User: Which surface of this DUF4177 domain-containing protein from a Chloroflexota bacterium does the antibody Fv cover?

Target: MRWEYRAVPLWPRLGNDADAMNDTGDVTGLLNALGADGWELVAVEWLEEADAPGGRVLTGFMKRPAG

Starting Fv: VH: QVQLQQPGAELVKPGASVKLSCKASGYTDDISFMHWVKQRPGRGLEWIGRILVQIEKTAYNEKFKSKATLQVDKPSSTAYMQLSSLTSEDSAVYYCARQIHTPGGSLDYWGQGTTLTVSS VL: QAVVTQESALTTSPGETVTLTCRSSTGAVTDKTYVNWVQEKPDHLFTGLIGGIRTRTPGVPARFSGSLIGDKAALTITGGQTEDEAIYFCALEYSKYWVFGGGTKLTVL

A model of the two together, with the target as the first chain:
Amino acid sequence: MRWEYRAVPLWPRLGNDADAMNDTGDVTGLLNALGADGWELVAVEWLEEADAPGGRVLTGFMKRPAG
Amino acid sequence: QVQLQQPGAELVKPGASVKLSCKASGYTDDISFMHWVKQRPGRGLEWIGRILVQIEKTAYNEKFKSKATLQVDKPSSTAYMQLSSLTSEDSAVYYCARQIHTPGGSLDYWGQGTTLTVSS
Amino acid sequence: QAVVTQESALTTSPGETVTLTCRSSTGAVTDKTYVNWVQEKPDHLFTGLIGGIRTRTPGVPARFSGSLIGDKAALTITGGQTEDEAIYFCALEYSKYWVFGGGTKLTVL
């Protein structure tokens, strides 16, 4: 089995006010939309991102069957 | 490249509703918001709301919550804003603007605006 | 509701550096604040310049940079050009809503 991978920003903002926008319903909805296109969530990590306010972005690593 | 197409003008009577369109072309696979912005002379820009296209999740400026309804039609790549119970205060230019869902995403592409005139 | 304040007008000359500012009525603009800068040229021609405070939109000239200066967001044009004559808006995200500033009219003489 070959796999296609994708990293997806789950939260474009960081900090204490980030929770006011990114309730679990918003992340769930995005993951369900990706799932409808065949993507499976493998891992979630905070990645350093110098261009993000607060310097980090919550990132979902996704996979789906290639081809 | 991404382009956002809006009708140039709409003329409507007070009390009616109107549905403004914003058709995106120049396809990308990006997760994105579509924002709507009101401009009146001397009043600058007012943010109306946004819709996260992929999940159709909306957020509204409280001032516009009972006035505006945002929708998308994903197959046609078209965003819509319906304005209800129109008054002369709703006469303005209305823009759609795209924002990629990324940490540094800007309002990168704008439509040229629809001029809405509410007149009896 | 929050008010976002910008200089109403600034004048500069070709080759000069000019800085536009964006102040929030609710407190300091911090590195956790989403800031957008947008350019309006004649005939309602809007272009996004900066997102997230510092991130240039792809294709925007390097002379445009975003930053924080004290408690304000700033847009700096280093070596301004005549085509930079425009109205510049900032927008700040407050929880789940956005507020635009009144815009700065930049004249390049």

Reply: It covers a long loop, one face of a helix, neighboring strands and a shorter loop, a surface mixing hydrophobic and charged side chains. All structures and binding effects here are computed, not measured. H: and L: mark the binder's heavy and light chains, and unprefixed residues are the target's. Numbering is sequential along each chain. The reference is the best design so far.

User: What does L:R54S do?

Reply: L:Arg54, in CDR-L2, has no stable target contact. The variant scores level with the reference and is not kept. Serine only grazes Asp51, so little appears to be at stake.

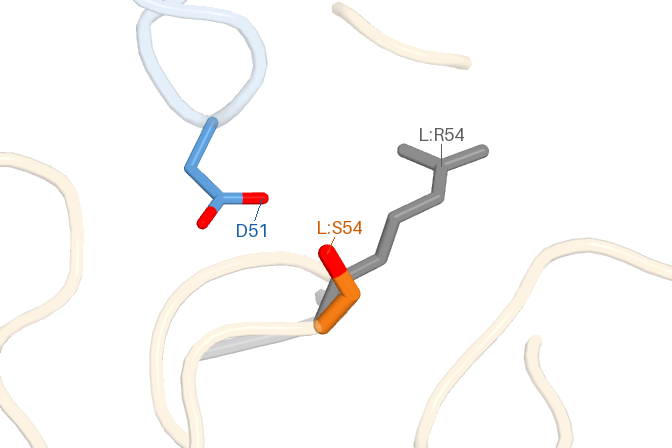
L:R54S near Asp51, with the old binder overlaid on the new pose, the old side chain gray, the new one orange and target residues blue. Only one of the repeated predictions is pictured each time, with dashes for its possible hydrogen bonds; the discussion ignores those that don't recur across predictions.

User: And L:D31L?

Reply: L:Asp31, in CDR-L1, makes a backbone-to-backbone hydrogen bond with Gly54. Predicted affinity is about unchanged, and the reference stays. Leucine makes no lasting contact, but a new salt bridge between L:Arg54 and Asp51 may compensate.

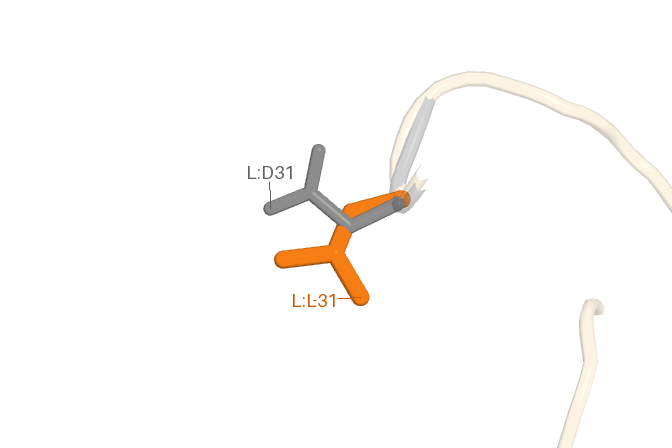
L:D31L, with the old binder overlaid on the new pose and no target residue near enough to draw.

User: What about combining H:K57G, H:H101N, H:P103A and L:Y34R?

Reply: H:Lys57 forms a salt bridge with Asp26, H:His101 bonds to the Pro9 backbone, and H:Pro103 rests against Ala52 and Val57. L:Tyr34 bonds to the backbone of Pro12 and Arg13. This variant is a far poorer predicted binder and is dropped. No reliable pose emerges, perhaps because several anchors go at once, and no single mutation can be blamed.

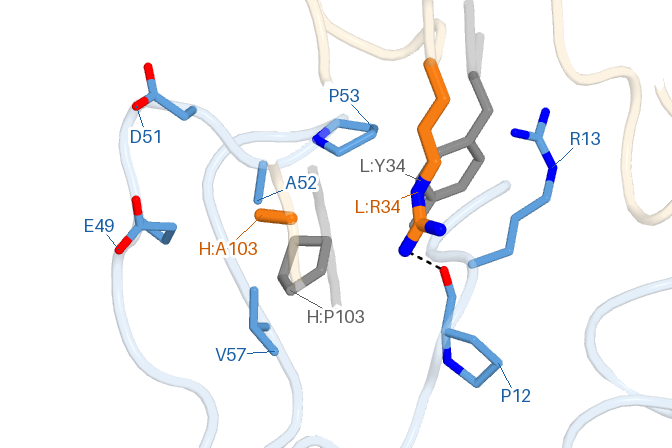
L:Y34R and H:P103A, with target residues including Pro12, Arg13, Ala52 and Val57.

User: How do L:K32E, L:Y34W, L:E93Q and L:K96F fare together?

Reply: Both lysines only skim the target, L:Tyr34 contacts Pro12, Arg13 and Pro53, and L:Glu93 forms a salt bridge with Arg13. The variant scores about even with the reference, which stands. L:Trp34 lies against Arg13, L:Glu32 makes a backbone hydrogen bond with it, and L:Gln93 bonds to Arg13 and Asp17, while L:Phe96 stays peripheral. The new bonds may offset those lost.

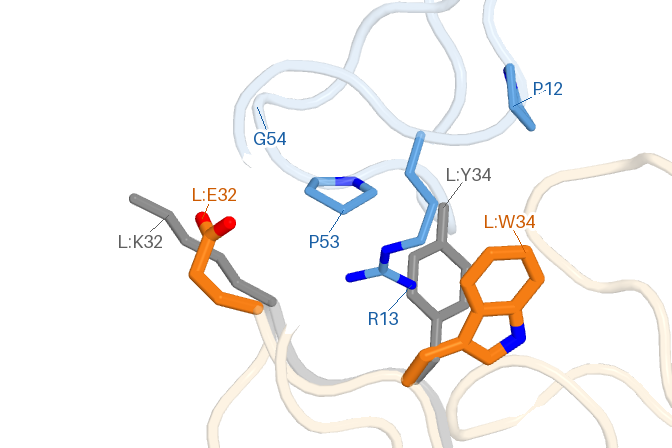
L:Y34W and L:K32E near Pro12, Arg13, Pro53 and Gly54, with the old binder overlaid on the new pose.

User: What happens with H:K57N?

Reply: H:Lys57, in CDR-H2, lies against Asp26 and pairs with its charge. Little change in affinity is expected, so lysine stays. Asparagine hydrogen-bonds to Asp26, suggesting that a neutral polar partner can suffice, even as H:Asp29 loses its salt bridge with Arg6.

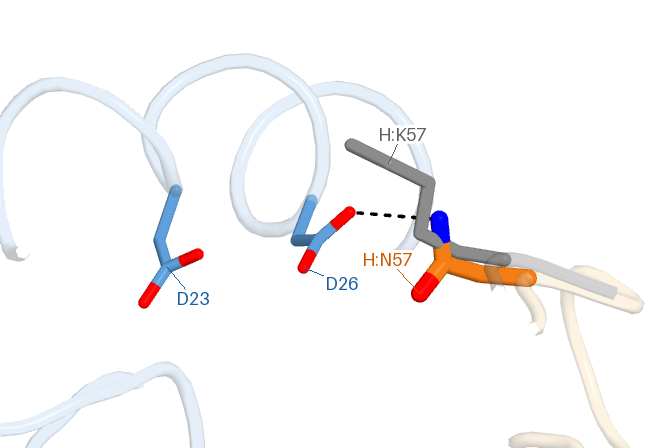
H:K57N beside Asp23 and Asp26.

User: And H:L52F?

Reply: H:Leu52, also in CDR-H2, has no consistent contact. The mutation is expected to enhance affinity, and this variant becomes the reference. Phenylalanine meets Leu30 on the helix, probably because its larger ring reaches hydrophobic surface that leucine misses. H:Lys57 also gains a salt bridge with Asp23, while H:Asp29 loses its bonds to Arg6.

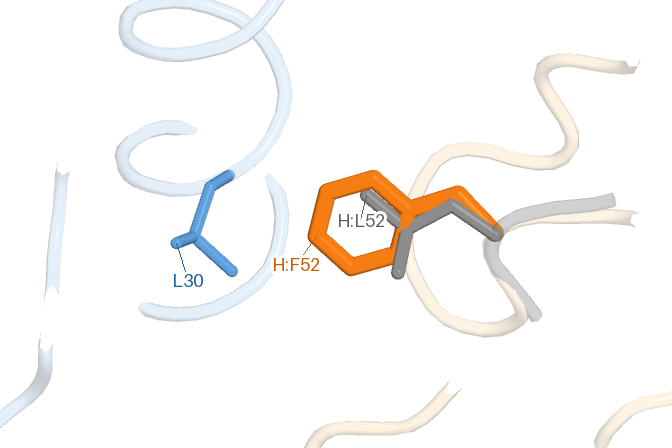
H:L52F beside Leu30.

User: What comes of H:F52I with L:Y34G, L:E93M and L:Y94F?

Reply: H:Phe52 touches Leu30, L:Tyr34 lies against Arg13 and Pro53, L:Glu93 pairs with Arg13, and L:Tyr94 brushes Asp17. The variant scores far below the reference and is discarded. The pose moves, and the new residues make glancing contact at most. Loosening the hold on both Leu30 and Arg13 is a plausible cause, though the four effects cannot be separated.

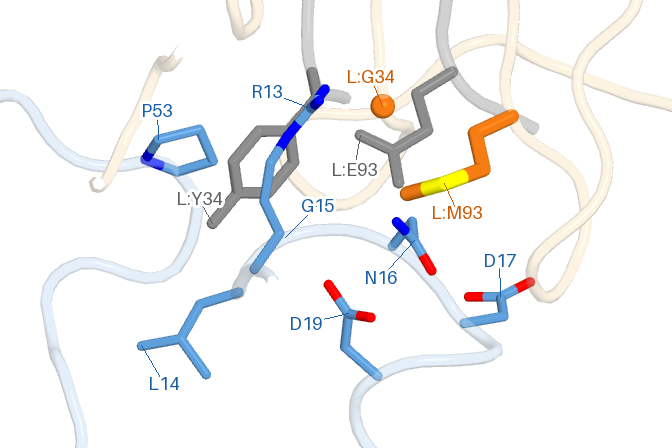
L:E93M and L:Y34G, with target residues including Arg13, Asp19 and Pro53.

User: What does H:I55A do?

Reply: H:Ile55, in CDR-H2, sits against Asp26, Gly29 and Leu30 on the helix. Alanine is expected to reduce affinity, so isoleucine stays. Only the Gly29 contact remains, suggesting that a methyl group is too small to cover this face.

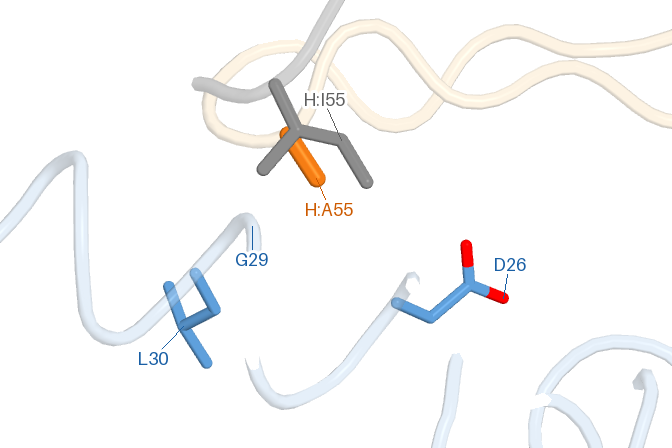
H:I55A with Asp26, Gly29 and Leu30.

User: How about H:H101Y?

Reply: H:His101, in CDR-H3, bonds to the Pro9 backbone and touches Pro12. The variant is a better predicted binder and becomes the reference. Tyrosine keeps the bond and lies against Pro9, Leu14 and Met21, so its larger ring likely buries more nonpolar surface. The pose also shifts, adding salt bridges from H:Asp29 to Arg64 and H:Arg50 to Asp17, while H:Pro103 leaves Ala52 and Val57.

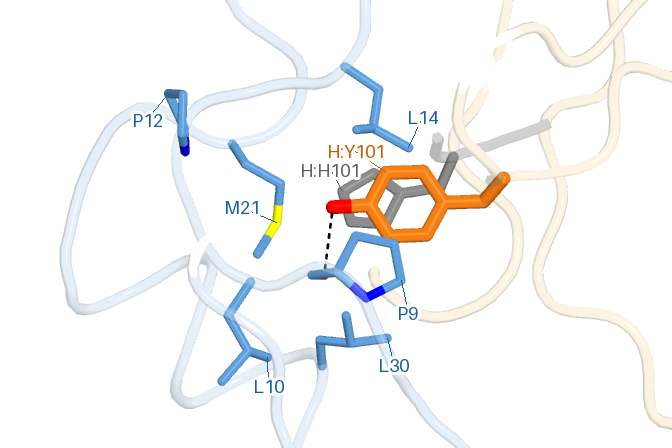
H:H101Y among Pro9, Leu10, Pro12, Leu14, Met21 and Leu30.

User: And L:D31T?

Reply: In the current reference, L:Asp31 has no persistent contact. The variant scores about the same and is not adopted. Threonine does not engage the target either, which probably explains the result.

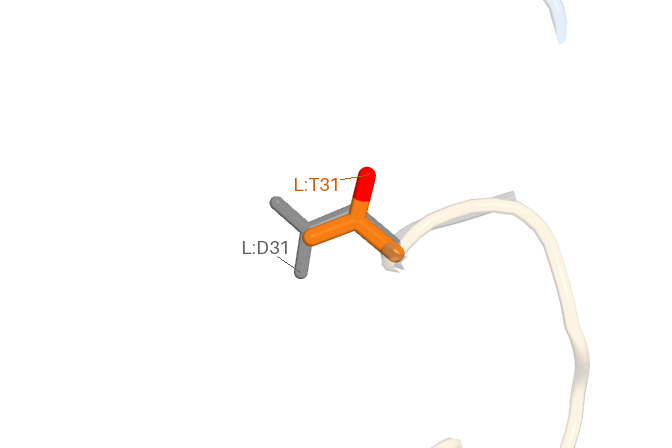
L:D31T, with no target residue near enough to draw.

User: What if H:F33Y, H:T58P, L:D31T and L:R54S come together?

Reply: H:Phe33, in CDR-H1, touches Ala20, and the other three have no stable contact. The variant scores above the reference, so all four mutations carry forward. In a shifted pose, H:Tyr33 and H:Arg50 hydrogen-bond to Asn22, L:Ser54 to Asp51, and H:Tyr101 to the Leu10 backbone, while the salt bridges to Arg64 and Asp17 go. H:Pro58 and L:Thr31 make no lasting contact. The added tyrosine hydroxyl is a plausible contributor, since each light-chain mutation was neutral alone earlier, but its effect is not isolated.

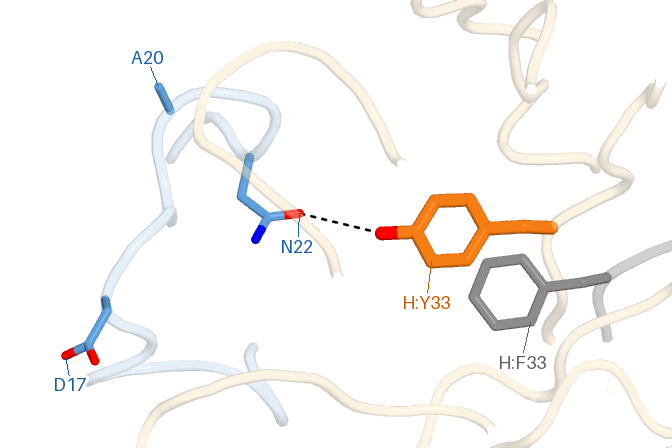
H:F33Y near Asp17, Ala20 and Asn22.

User: What does H:Y101L do?

Reply: H:Tyr101 now bonds to the Leu10 backbone and nestles against Leu10, Pro12 and Leu30. Leucine is expected to reduce affinity sharply and is rejected. It merely grazes Pro9, and both bonds to Asn22 disappear. Hydrophobicity alone seems insufficient without reach and a hydrogen-bonding group.

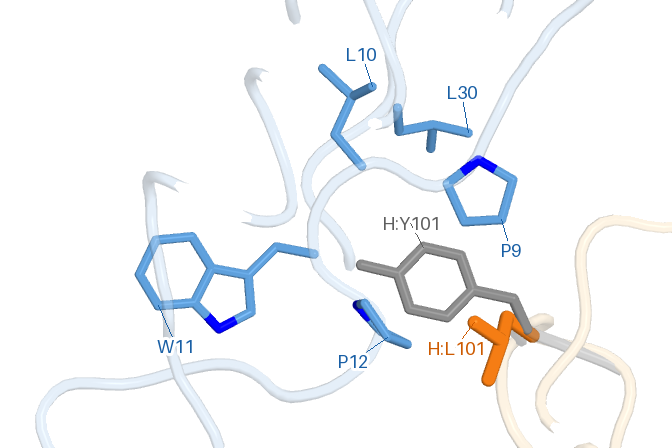
H:Y101L among Pro9, Leu10, Trp11, Pro12 and Leu30.

User: And H:R50F?

Reply: H:Arg50, in CDR-H2, bonds to Asn22 but sits near the like charge of Arg13. The variant is a poorer predicted binder, so arginine stays. Phenylalanine only brushes Arg13, and H:Tyr33 also loses Asn22. Those bonds apparently matter more than relieving the repulsion.

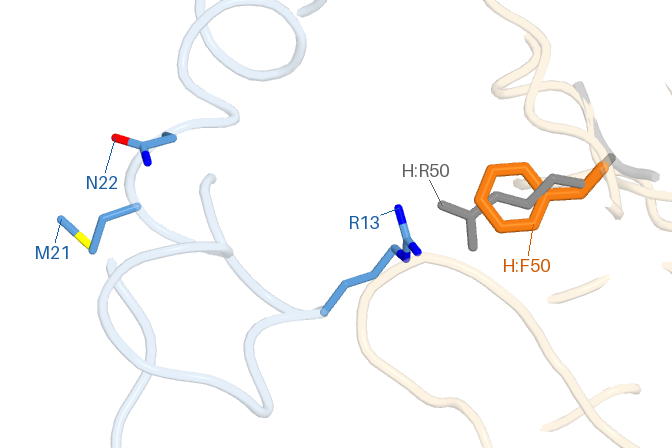
H:R50F near Arg13, Met21 and Asn22.

User: How does H:Y33G fare?

Reply: H:Tyr33 hydrogen-bonds to Asn22. With glycine, the variant scores far below the reference and is set aside. The contact vanishes, the pose moves, H:Arg50 loses Asn22 and H:Tyr101 loses Leu10. The ring may therefore help position its neighbors as well as present a hydroxyl.

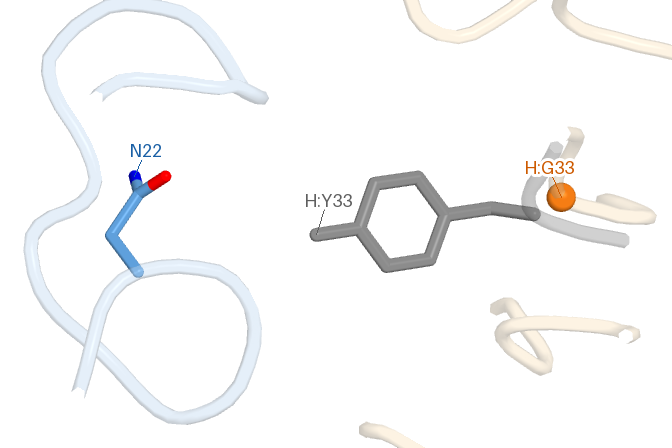
H:Y33G beside Asn22.

User: What about H:R50D, H:Y101R, L:T55I and L:Y97E together?

Reply: H:Arg50 bonds to Asn22, H:Tyr101 to the Leu10 backbone and L:Thr55 to Asp51, while L:Tyr97 skims Met21. This combination scores below the reference and is not kept. In an altered pose, H:Asp50 pairs with Arg13 and H:Arg101 bonds to the backbone of Pro9 and Leu10. L:Ile55 touches Asp51 without a hydrogen bond, and L:Glu97 has no stable contact. Losing the Asn22 bonds and the tyrosine's hydrophobic contacts may outweigh the gains, though each mutation's share is unknown.

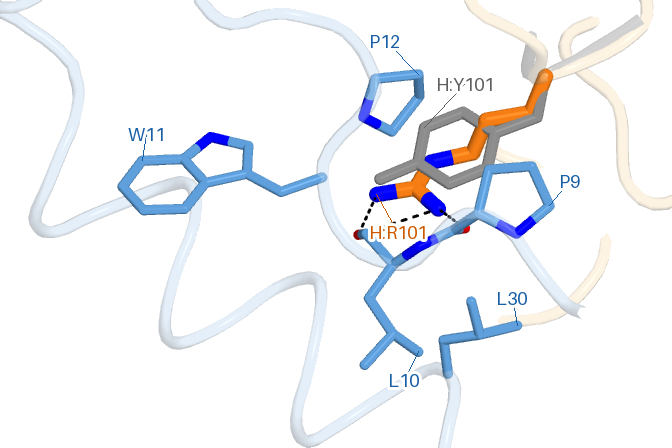
H:Y101R among Pro9, Leu10, Trp11, Pro12 and Leu30.

User: Which design is best overall?

Reply: It carries H:F33Y, H:L52F, H:T58P, H:H101Y, L:D31T and L:R54S. It is a far better predicted binder than the starting Fv, with moderate confidence in its modeled interface.

Final Fv: VH: QVQLQQPGAELVKPGASVKLSCKASGYTDDISYMHWVKQRPGRGLEWIGRIFVQIEKPAYNEKFKSKATLQVDKPSSTAYMQLSSLTSEDSAVYYCARQIYTPGGSLDYWGQGTTLTVSS VL: QAVVTQESALTTSPGETVTLTCRSSTGAVTTKTYVNWVQEKPDHLFTGLIGGISTRTPGVPARFSGSLIGDKAALTITGGQTEDEAIYFCALEYSKYWVFGGGTKLTVL

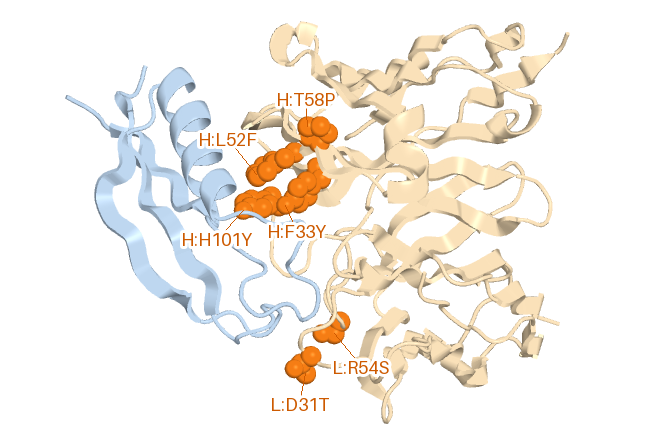
The final complex, with the target pale blue, the binder pale orange and side chains that differ from the start as orange spheres.

User: What does this target want from a binder?

Reply: The predictions favor substantial hydrophobic side chains over the helix around Leu30, supplied by H:Phe52 and H:Ile55 alongside H:Ile31. Along the long loop, they favor side chains combining reach with hydrogen bonding: H:Tyr101 at Leu10 and Pro12, and H:Tyr33 and H:Arg50 at Asn22.

Other sites look more tolerant. Asp26 accepts H:Lys57 or H:Asn57. Arg13 is met by an aromatic and a polar partner, L:Tyr34 and L:Glu93, with tryptophan and glutamine tolerated in one combination.

The predictions argue against trimming H:Tyr33 or H:Ile55 to tiny residues, replacing H:Tyr101 or H:Arg50 with purely nonpolar ones, and removing several anchors at once.